# Side-chain contacts between a minibinder and serine/arginine repetitive matrix protein 1

A phenylalanine, flanked by valines and a second aromatic ring, marked the site on serine/arginine repetitive matrix protein 1 against which a 69-residue, three-helix minibinder was modelled. All structures and binding outcomes described here were computed, and none was measured.

Target sequence: MDAGFFRGTSAEQDNRFSNKQKKLLKQLKFAECLEKKVDMTKVNLEVIKPWITQRVTEILGFEDDVVIEFIFNQLEEKNPDSKMMQINLTGFLNGKNAREFMRDLWPLLLSAQENIAGIPTRLPGAEEGGDQNRDR

Starting binder sequence: QSEKRRSRIKRFLLQLLPIFMRYPDNPEIFKELMAELEEILKKVGDEDNRRFAIKILKLMRRMRARAAQ

Folding the sequences together gives this model.
Amino acid sequence: MDAGFFRGTSAEQDNRFSNKQKKLLKQLKFAECLEKKVDMTKVNLEVIKPWITQRVTEILGFEDDVVIEFIFNQLEEKNPDSKMMQINLTGFLNGKNAREFMRDLWPLLLSAQENIAGIPTRLPGAEEGGDQNRDR
Amino acid sequence: QSEKRRSRIKRFLLQLLPIFMRYPDNPEIFKELMAELEEILKKVGDEDNRRFAIKILKLMRRMRARAAQ
Repeated sequence: MDAGFFRGTSAEQDNRFSNKQKKLLKQLKFAECLEKKVDMTKVNLEVIKPWITQRVTEILGFEDDVVIEFIFNQLEEKNPDSKMMQINLTGFLNGKNAREFMRDLWPLLLSAQENIAGIPTRLPGAEEGGDQNRDR
Repeated sequence: QSEKRRSRIKRFLLQLLPIFMRYPDNPEIFKELMAELEEILKKVGDEDNRRFAIKILKLMRRMRARAAQ
């Protein structure tokens, strides 16, 4: 058995996967906001997580913990790679949904990092909250 | 970051699963990643991590079945 990251992480194997990701980078459209870096040490991610859960659930039509946890873990990095995140989300959500989700998410992160409390100026859904589903 | 704690399932989630999700019809990728996930399941003792790994396994099987159509 040849494992991916367990698969020896050789430069040869990394290049194979990296080339596929580079091809997708050329094919995908990225919103202009994704060019701006986010410093997650300035962002209160815990305030944004409910919005992420709700937005992904709206897109999918059901709550998918795998997709939600993937997003949370990507945002644990100090400087998440926004374009790579969209590329990875394309498999979970499809290309249109991944692009729209990132276009909604990134401005929230950018706004949050400019706020002293690390909270975006306006959090979509804060007025009523998602009253469609209870949490898990 | 937290590679020493549950790093194997976290690495699977972050680095391997997205590759499969983009190429769900590739039988070699599916076979290799299922084998890795099964090894994780054999060794994981934490119930929450085990349940999460099972959710990943179910997602992969669903996507594989859809790709075969």

Each design was compared with its parent, the best binder up to that point, and mutations were carried forward only where stated.

## Helix 1 and the surface around target F70

The first design combined L14F with Y23F. Binder L14, on helix 1, had rested against target F70, N73 and Q74, and loop residue Y23 against target K20. Relative to the parent, the pair was predicted to strongly disfavor complex formation. No reliable pose emerged, leaving the cause unresolved.

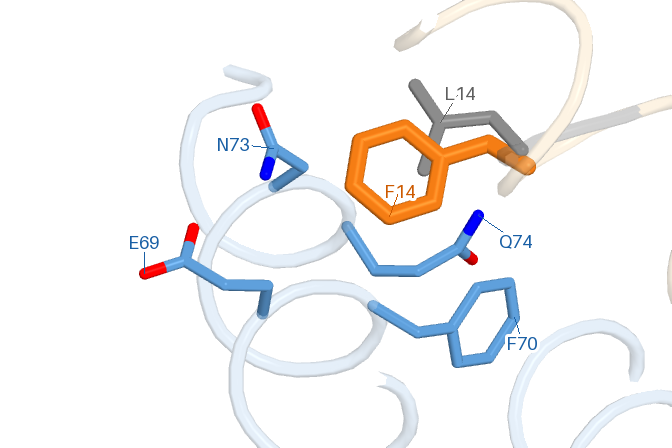
L14F, laid onto the parent's pose near target E69, F70, N73 and Q74, with the old side chain gray, the new one orange and target residues blue. Dashes in these pictures mark polar contacts in a single prediction; the discussion ignores those that don't recur across predictions.

L14T came with L16R, E36L and K55R. Binder L16 and E36 had grazed target F5 and F6, respectively, while K55 formed a salt bridge with target D65. Together, the mutations gave a severely compromised predicted affinity. The binder could not be placed with confidence, perhaps partly because threonine offers less nonpolar surface than leucine.

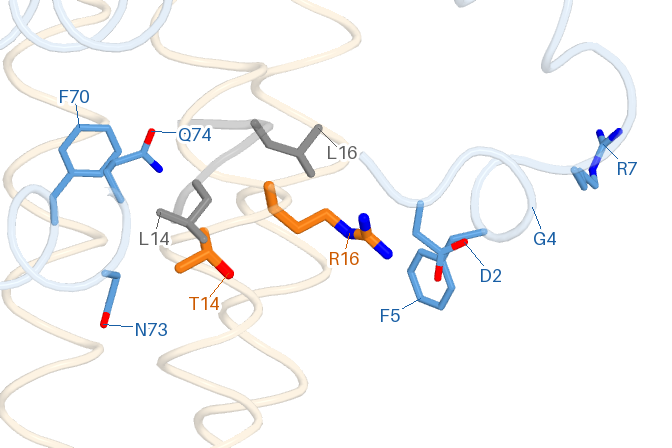
L14T and L16R with target F5, R7, F70, N73 and Q74.

Q1M, K10I, L14E and E36K followed. Binder Q1 had no stable contact, whereas K10 lay against target N73 and paired with E76. The computed consequence was greatly weakened binding, without a dependable pose. Removing a salt bridge and placing a carboxylate beside target F70 were both plausible costs.

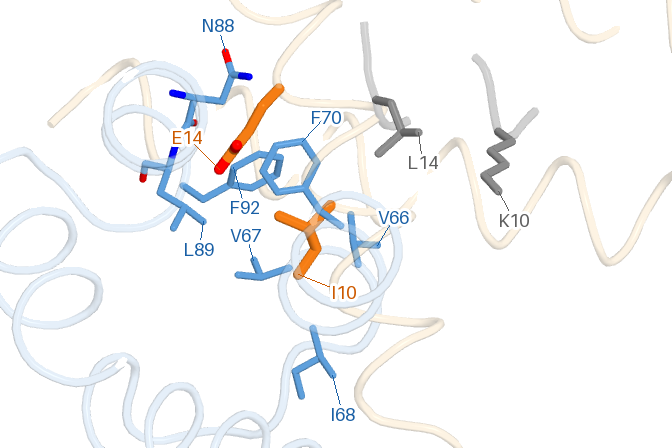
L14E and K10I, laid onto the parent's pose, with target V66, F70, N88 and F92.

L14F was next paired with R22M, which replaced an arginine touching target L24. When both entered the parent, modelled binding declined. Binder M22 kept that contact and I29 gained target F17, but F14 lay against target N73, Q74 and E77, away from F70. The ring may have fitted poorly where leucine had sat.

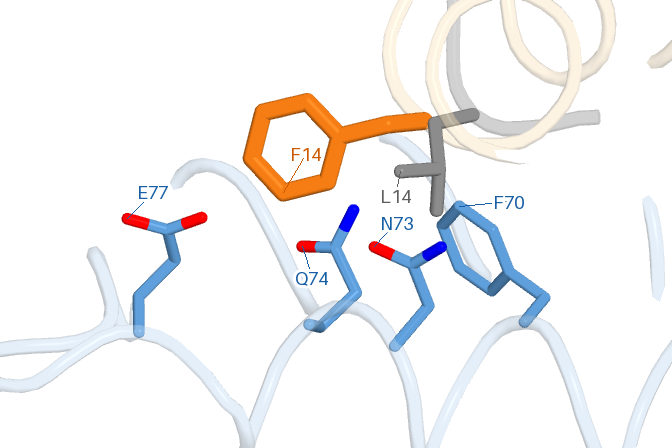
L14F with target F70, N73, Q74 and E77.

L13A and E36R altered a leucine resting on target E69 and F70 and the helix 2 glutamate near target F6. In the model, they seemed to disfavor complex formation. Neither new residue held a steady contact and the binder docked differently, possibly because alanine was too short to support the starting pose.

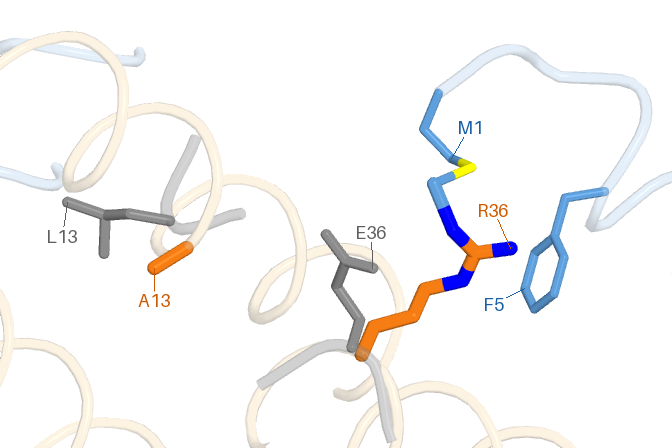
L13A and E36R with target M1 and F5, the parent laid onto the new pose.

## The patch around target F92 and the K20 edge

R11K, I19E, R22M and L59F were introduced together. Binder R11 had lacked a stable partner, I19 touched target F17, R22 touched target L24, and L59 on helix 3 met target V66 and F92. Predicted affinity improved, and this design became the parent.

In a shifted pose, binder F59 covered target D64, V66, V67 and F92, while M22 lay along target K20, Q21 and L24 and made a backbone hydrogen bond to K20. Binder K11 took over the salt bridge to target E76 from K10, and E19 held no steady contact. Broader packing by phenylalanine and methionine probably helped, although no mutation was tested alone.

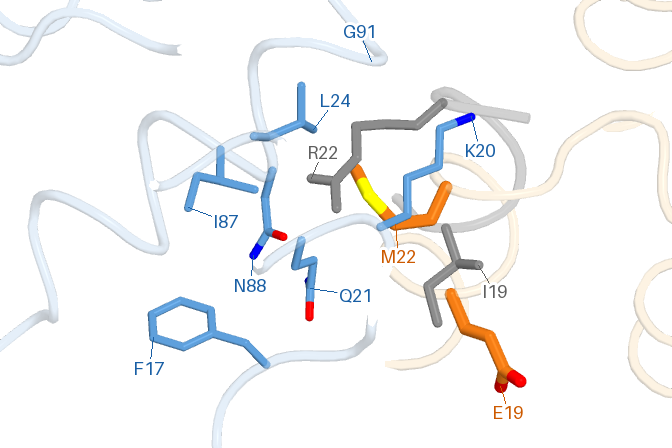
R22M and I19E with target F17, K20, Q21 and L24.

M22K and Y23F changed both binder residues lying against target K20. The predicted result was essentially preserved binding. Binder K22 only brushed target S18 and Q21, and F23 brushed K20. As the pose moved, binder L13 settled against target E69 and F70, which may have offset the looser edge.

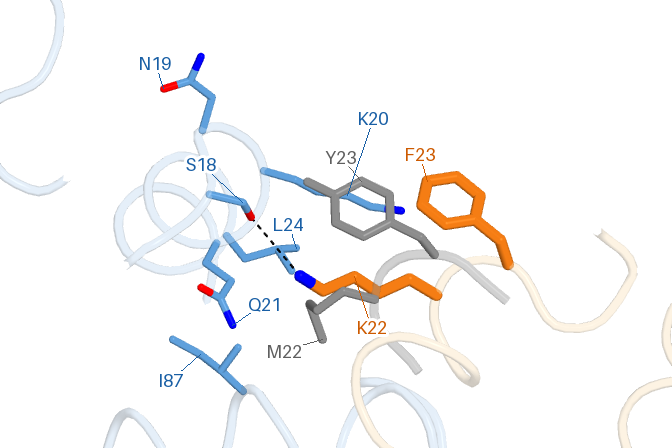
M22K and Y23F with target S18, K20, Q21 and L24.

L17D and F59L replaced two side chains that touched target F92. With these in the parent, computed binding fell sharply, and no credible pose remained. Burying aspartate against an aromatic ring would be costly, and the smaller residue at 59 may have added to the loss.

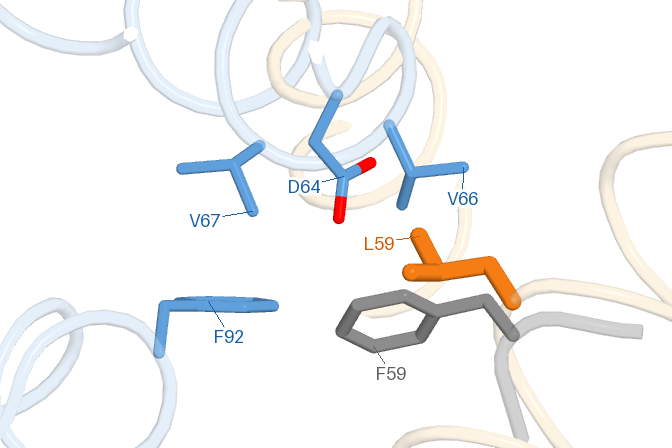
F59L, laid onto the parent's pose, with target D64, V66, V67 and F92.

Another design carried Q15N, M21L, M22N and K55N. Binder Q15 had grazed target N73, M21 covered G91 and F92, M22 lined the K20 edge, and K55 paired with D65. The set was predicted to disfavor complex formation. Binder N15 hydrogen-bonded to target N73 and L21 kept its predecessor's partners, but N22 retained only target Q21 and N55 lost the salt bridge. Asparagine was probably too short at those two positions.

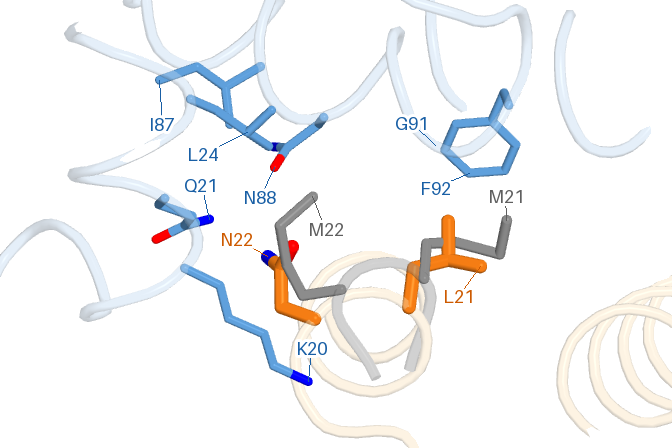
M22N and M21L with target K20, Q21, G91 and F92.

L17F enlarged a residue facing target F92, while I56A trimmed one touching target V66. The pair gave a much poorer expected affinity and no trustworthy pose. Crowding at binder position 17 or a cavity at 56 could have been responsible.

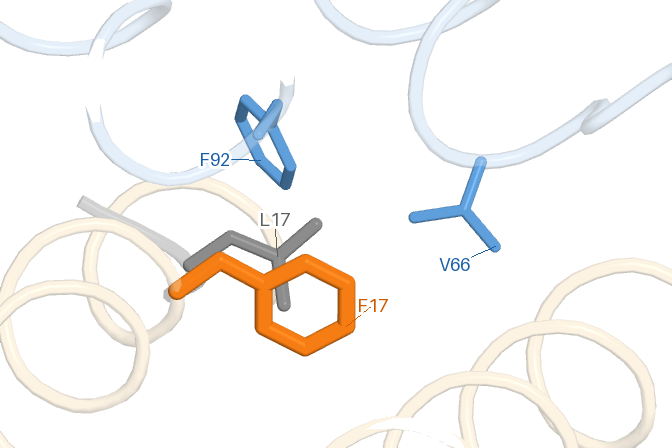
L17F with target V66 and F92.

F59L and R62Q removed the ring covering the target's valines and an arginine paired with target D64. The modelled consequence was far weaker binding, with the binder's placement uncertain. Since the starting binder had docked with L59, the lost salt bridge may have compounded the reduced packing.

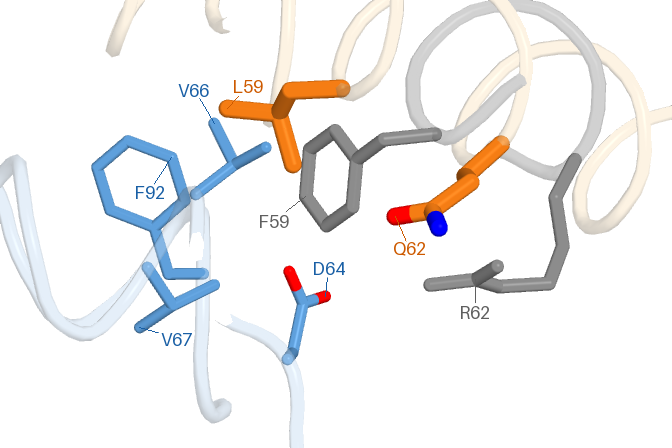
F59L and R62Q with target D64, V66, V67 and F92.

## Helix 1, the adjoining loop and helix 3

L14Y and M22D replaced the leucine now contacting target E69, F70 and N73 and the methionine along target K20, Q21 and L24. On their introduction, predicted binding declined steeply. No convincing pose was found; tyrosine may have been too bulky, and aspartate too short and polar to replace methionine's packing.

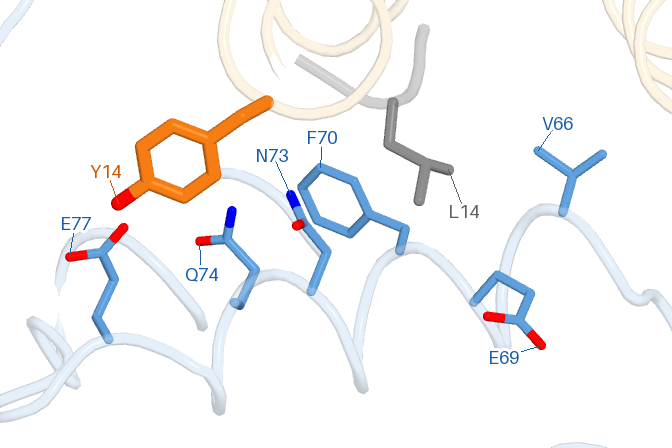
L14Y, laid onto the parent's pose, with target E69, F70, N73 and Q74.

L13M was combined with Y23F. Binder L13 had no persistent contact in this parent, and Y23 touched target K20. The pair appeared to favor complex formation in the model and was carried forward. Binder M13 remained without a steady partner, whereas F23 lay against target R16, F17 and K20 in a shifted pose. Losing the hydroxyl may have eased packing, though only in context, since F23 had made little contact alongside M22K.

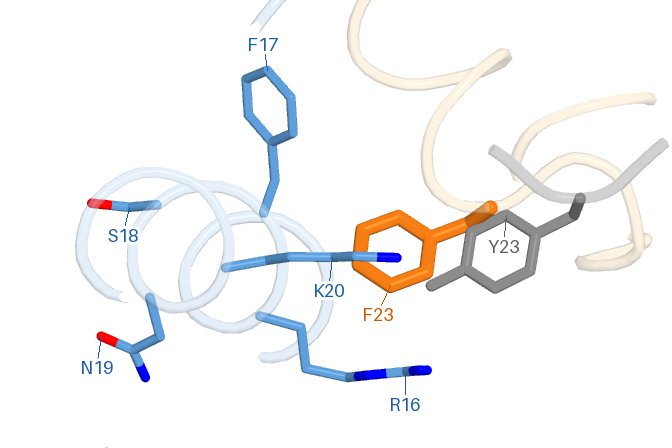
Y23F with target R16, F17 and K20.

Q15R and P18K changed a glutamine skimming target N73 and a proline seated against target F70 and N88. They compromised the predicted affinity. Binder R15 found no stable partner, K18 turned to target Q74, and M22 lost its hold on target K20. A long, charged residue at 18 may have displaced helix 1.

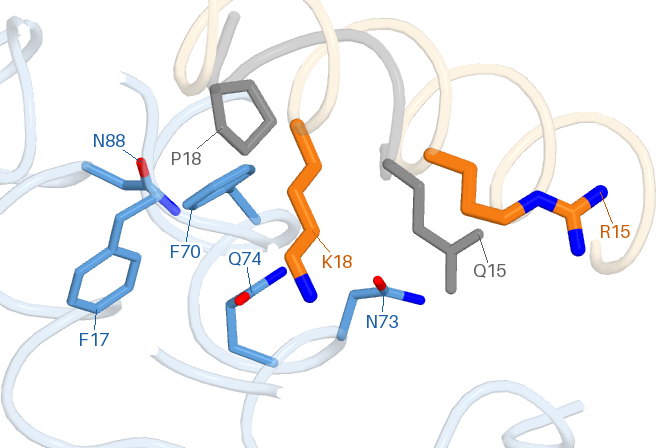
P18K and Q15R with target F70, N73, Q74 and N88.

F23Y and F59R altered the rings facing target F17 and F92, respectively. Greatly weakened binding was the computed result, and no pose was well supported. Because earlier parents had accommodated Y23, the likelier cause was arginine's charge against the nonpolar patch, despite nearby target D64.

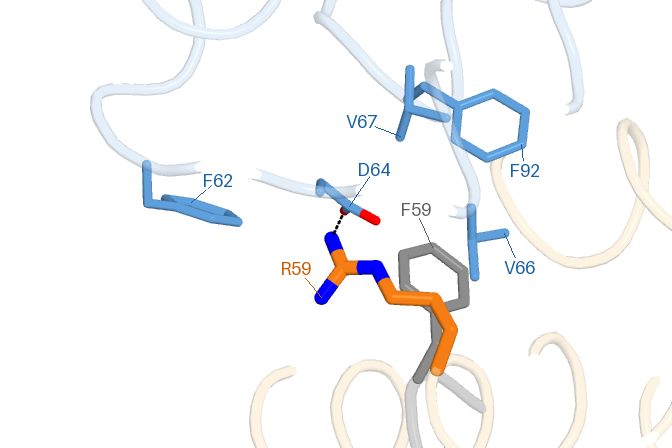
F59R with target D64, V66, V67 and F92.

E19D, E28K, F52V and R62S spanned all three helices. Binder E19 had touched target F17 near the like-charged D14, E28 hydrogen-bonded to target Q13, F52 covered target V66 and E69, and R62 paired with target D64. When all four were introduced, modelled binding dropped markedly. None of the replacements kept a steady contact, suggesting cumulative losses.

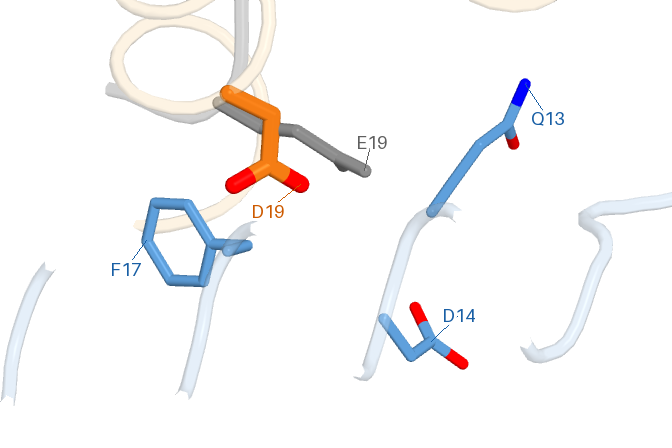
E19D with target Q13, D14 and F17.

L14Q, M22R, N26R and K55E came next. Binder L14 had faced target F70, M22 touched target F17, K20 and Q21, N26 grazed target Q13 and R16, and K55 paired with target D65. The combination was expected to strongly disfavor complex formation. Binder Q14 hydrogen-bonded to the backbone of target N73 and R22 to target N88, while R26 had no stable partner and E55 lost the salt bridge. The new hydrogen bonds apparently could not repay the lost packing and charge pairing.

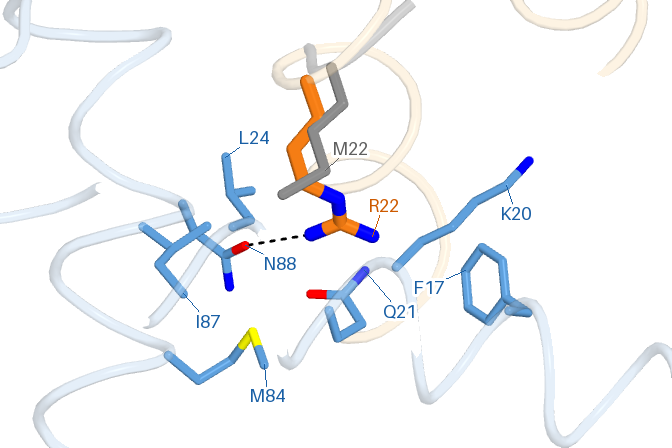
M22R with target F17, K20, Q21 and N88.

L14Y, E19Y, I56Y and F59Y placed tyrosines at positions facing target F70, F17, V66 and F92, respectively. They gave a heavily compromised predicted affinity. All four touched the target, with hydrogen bonds to its D64, E69 and N73 backbone, yet binder Y14 lost target F70 and Y59 lost V67. Nonpolar fit seemed to matter more than added polar contacts.

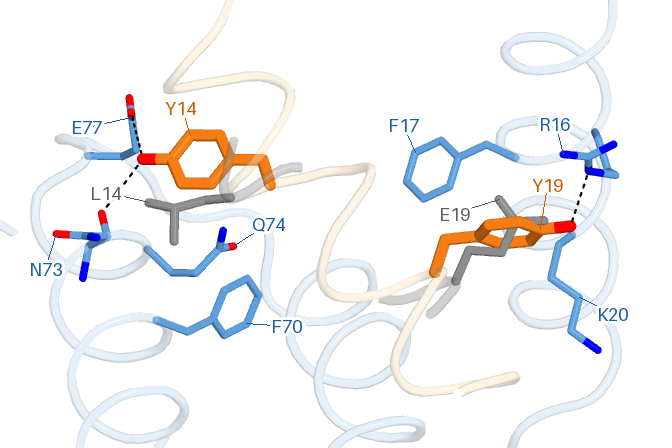
L14Y and E19Y with target F17, K20, F70 and N73, the parent laid onto the new pose.

P18G and N26S shortened the proline against target F70 and N88 and the loop asparagine near target Q13 and R16. The predicted consequence was strengthened binding, and both were retained. Binder G18 only brushed target F70 and S26 had no steady partner, so local contacts did not explain the gain. Removing proline may have let helix 1 resettle: binder F12 gained target F6 and R7, and I29 gained target R16, although I56 left target V66.

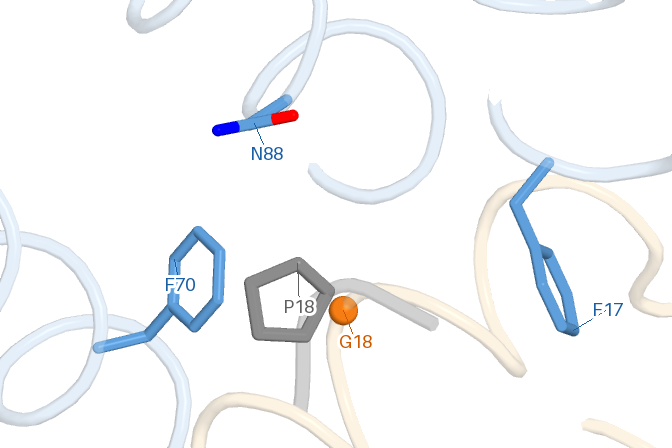
P18G with target F17, F70 and N88.

## The interface as a whole

This last design was the best overall and was predicted to bind far better than the start. It carried R11K, L13M, P18G, I19E, R22M, Y23F, N26S and L59F.

Final binder sequence: QSEKRRSRIKKFMLQLLGEFMMFPDSPEIFKELMAELEEILKKVGDEDNRRFAIKILKFMRRMRARAAQ

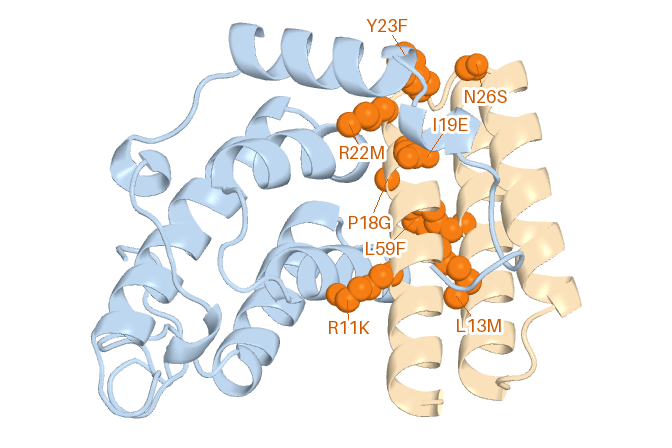
The final complex, with the target pale blue, the binder pale orange and side chains differing from the start as orange spheres.

The predictions favored a nonpolar center, with binder L14 against target F70 and binder L17, M21 and F59 around target F92. At the edge formed by target F17 and K20, they favored a flexible methionine at binder position 22 and phenylalanine at 23, with glycine nearby at 18. Complementary charges lined the rim: binder K10, K11, K55 and R62 paired with target E69, E76, D65 and D64, respectively, and binder E19 and E36 with target R7.

Because mutations always came in groups, these individual preferences remained inferences. Every design that replaced binder L14 was predicted to bind less well, whether the replacement was aromatic, polar or charged. The predictions also argued against charge at binder positions 17, 18 or 59, against giving up the helix 3 salt bridges, and against trading close nonpolar packing for extra hydrogen bonds.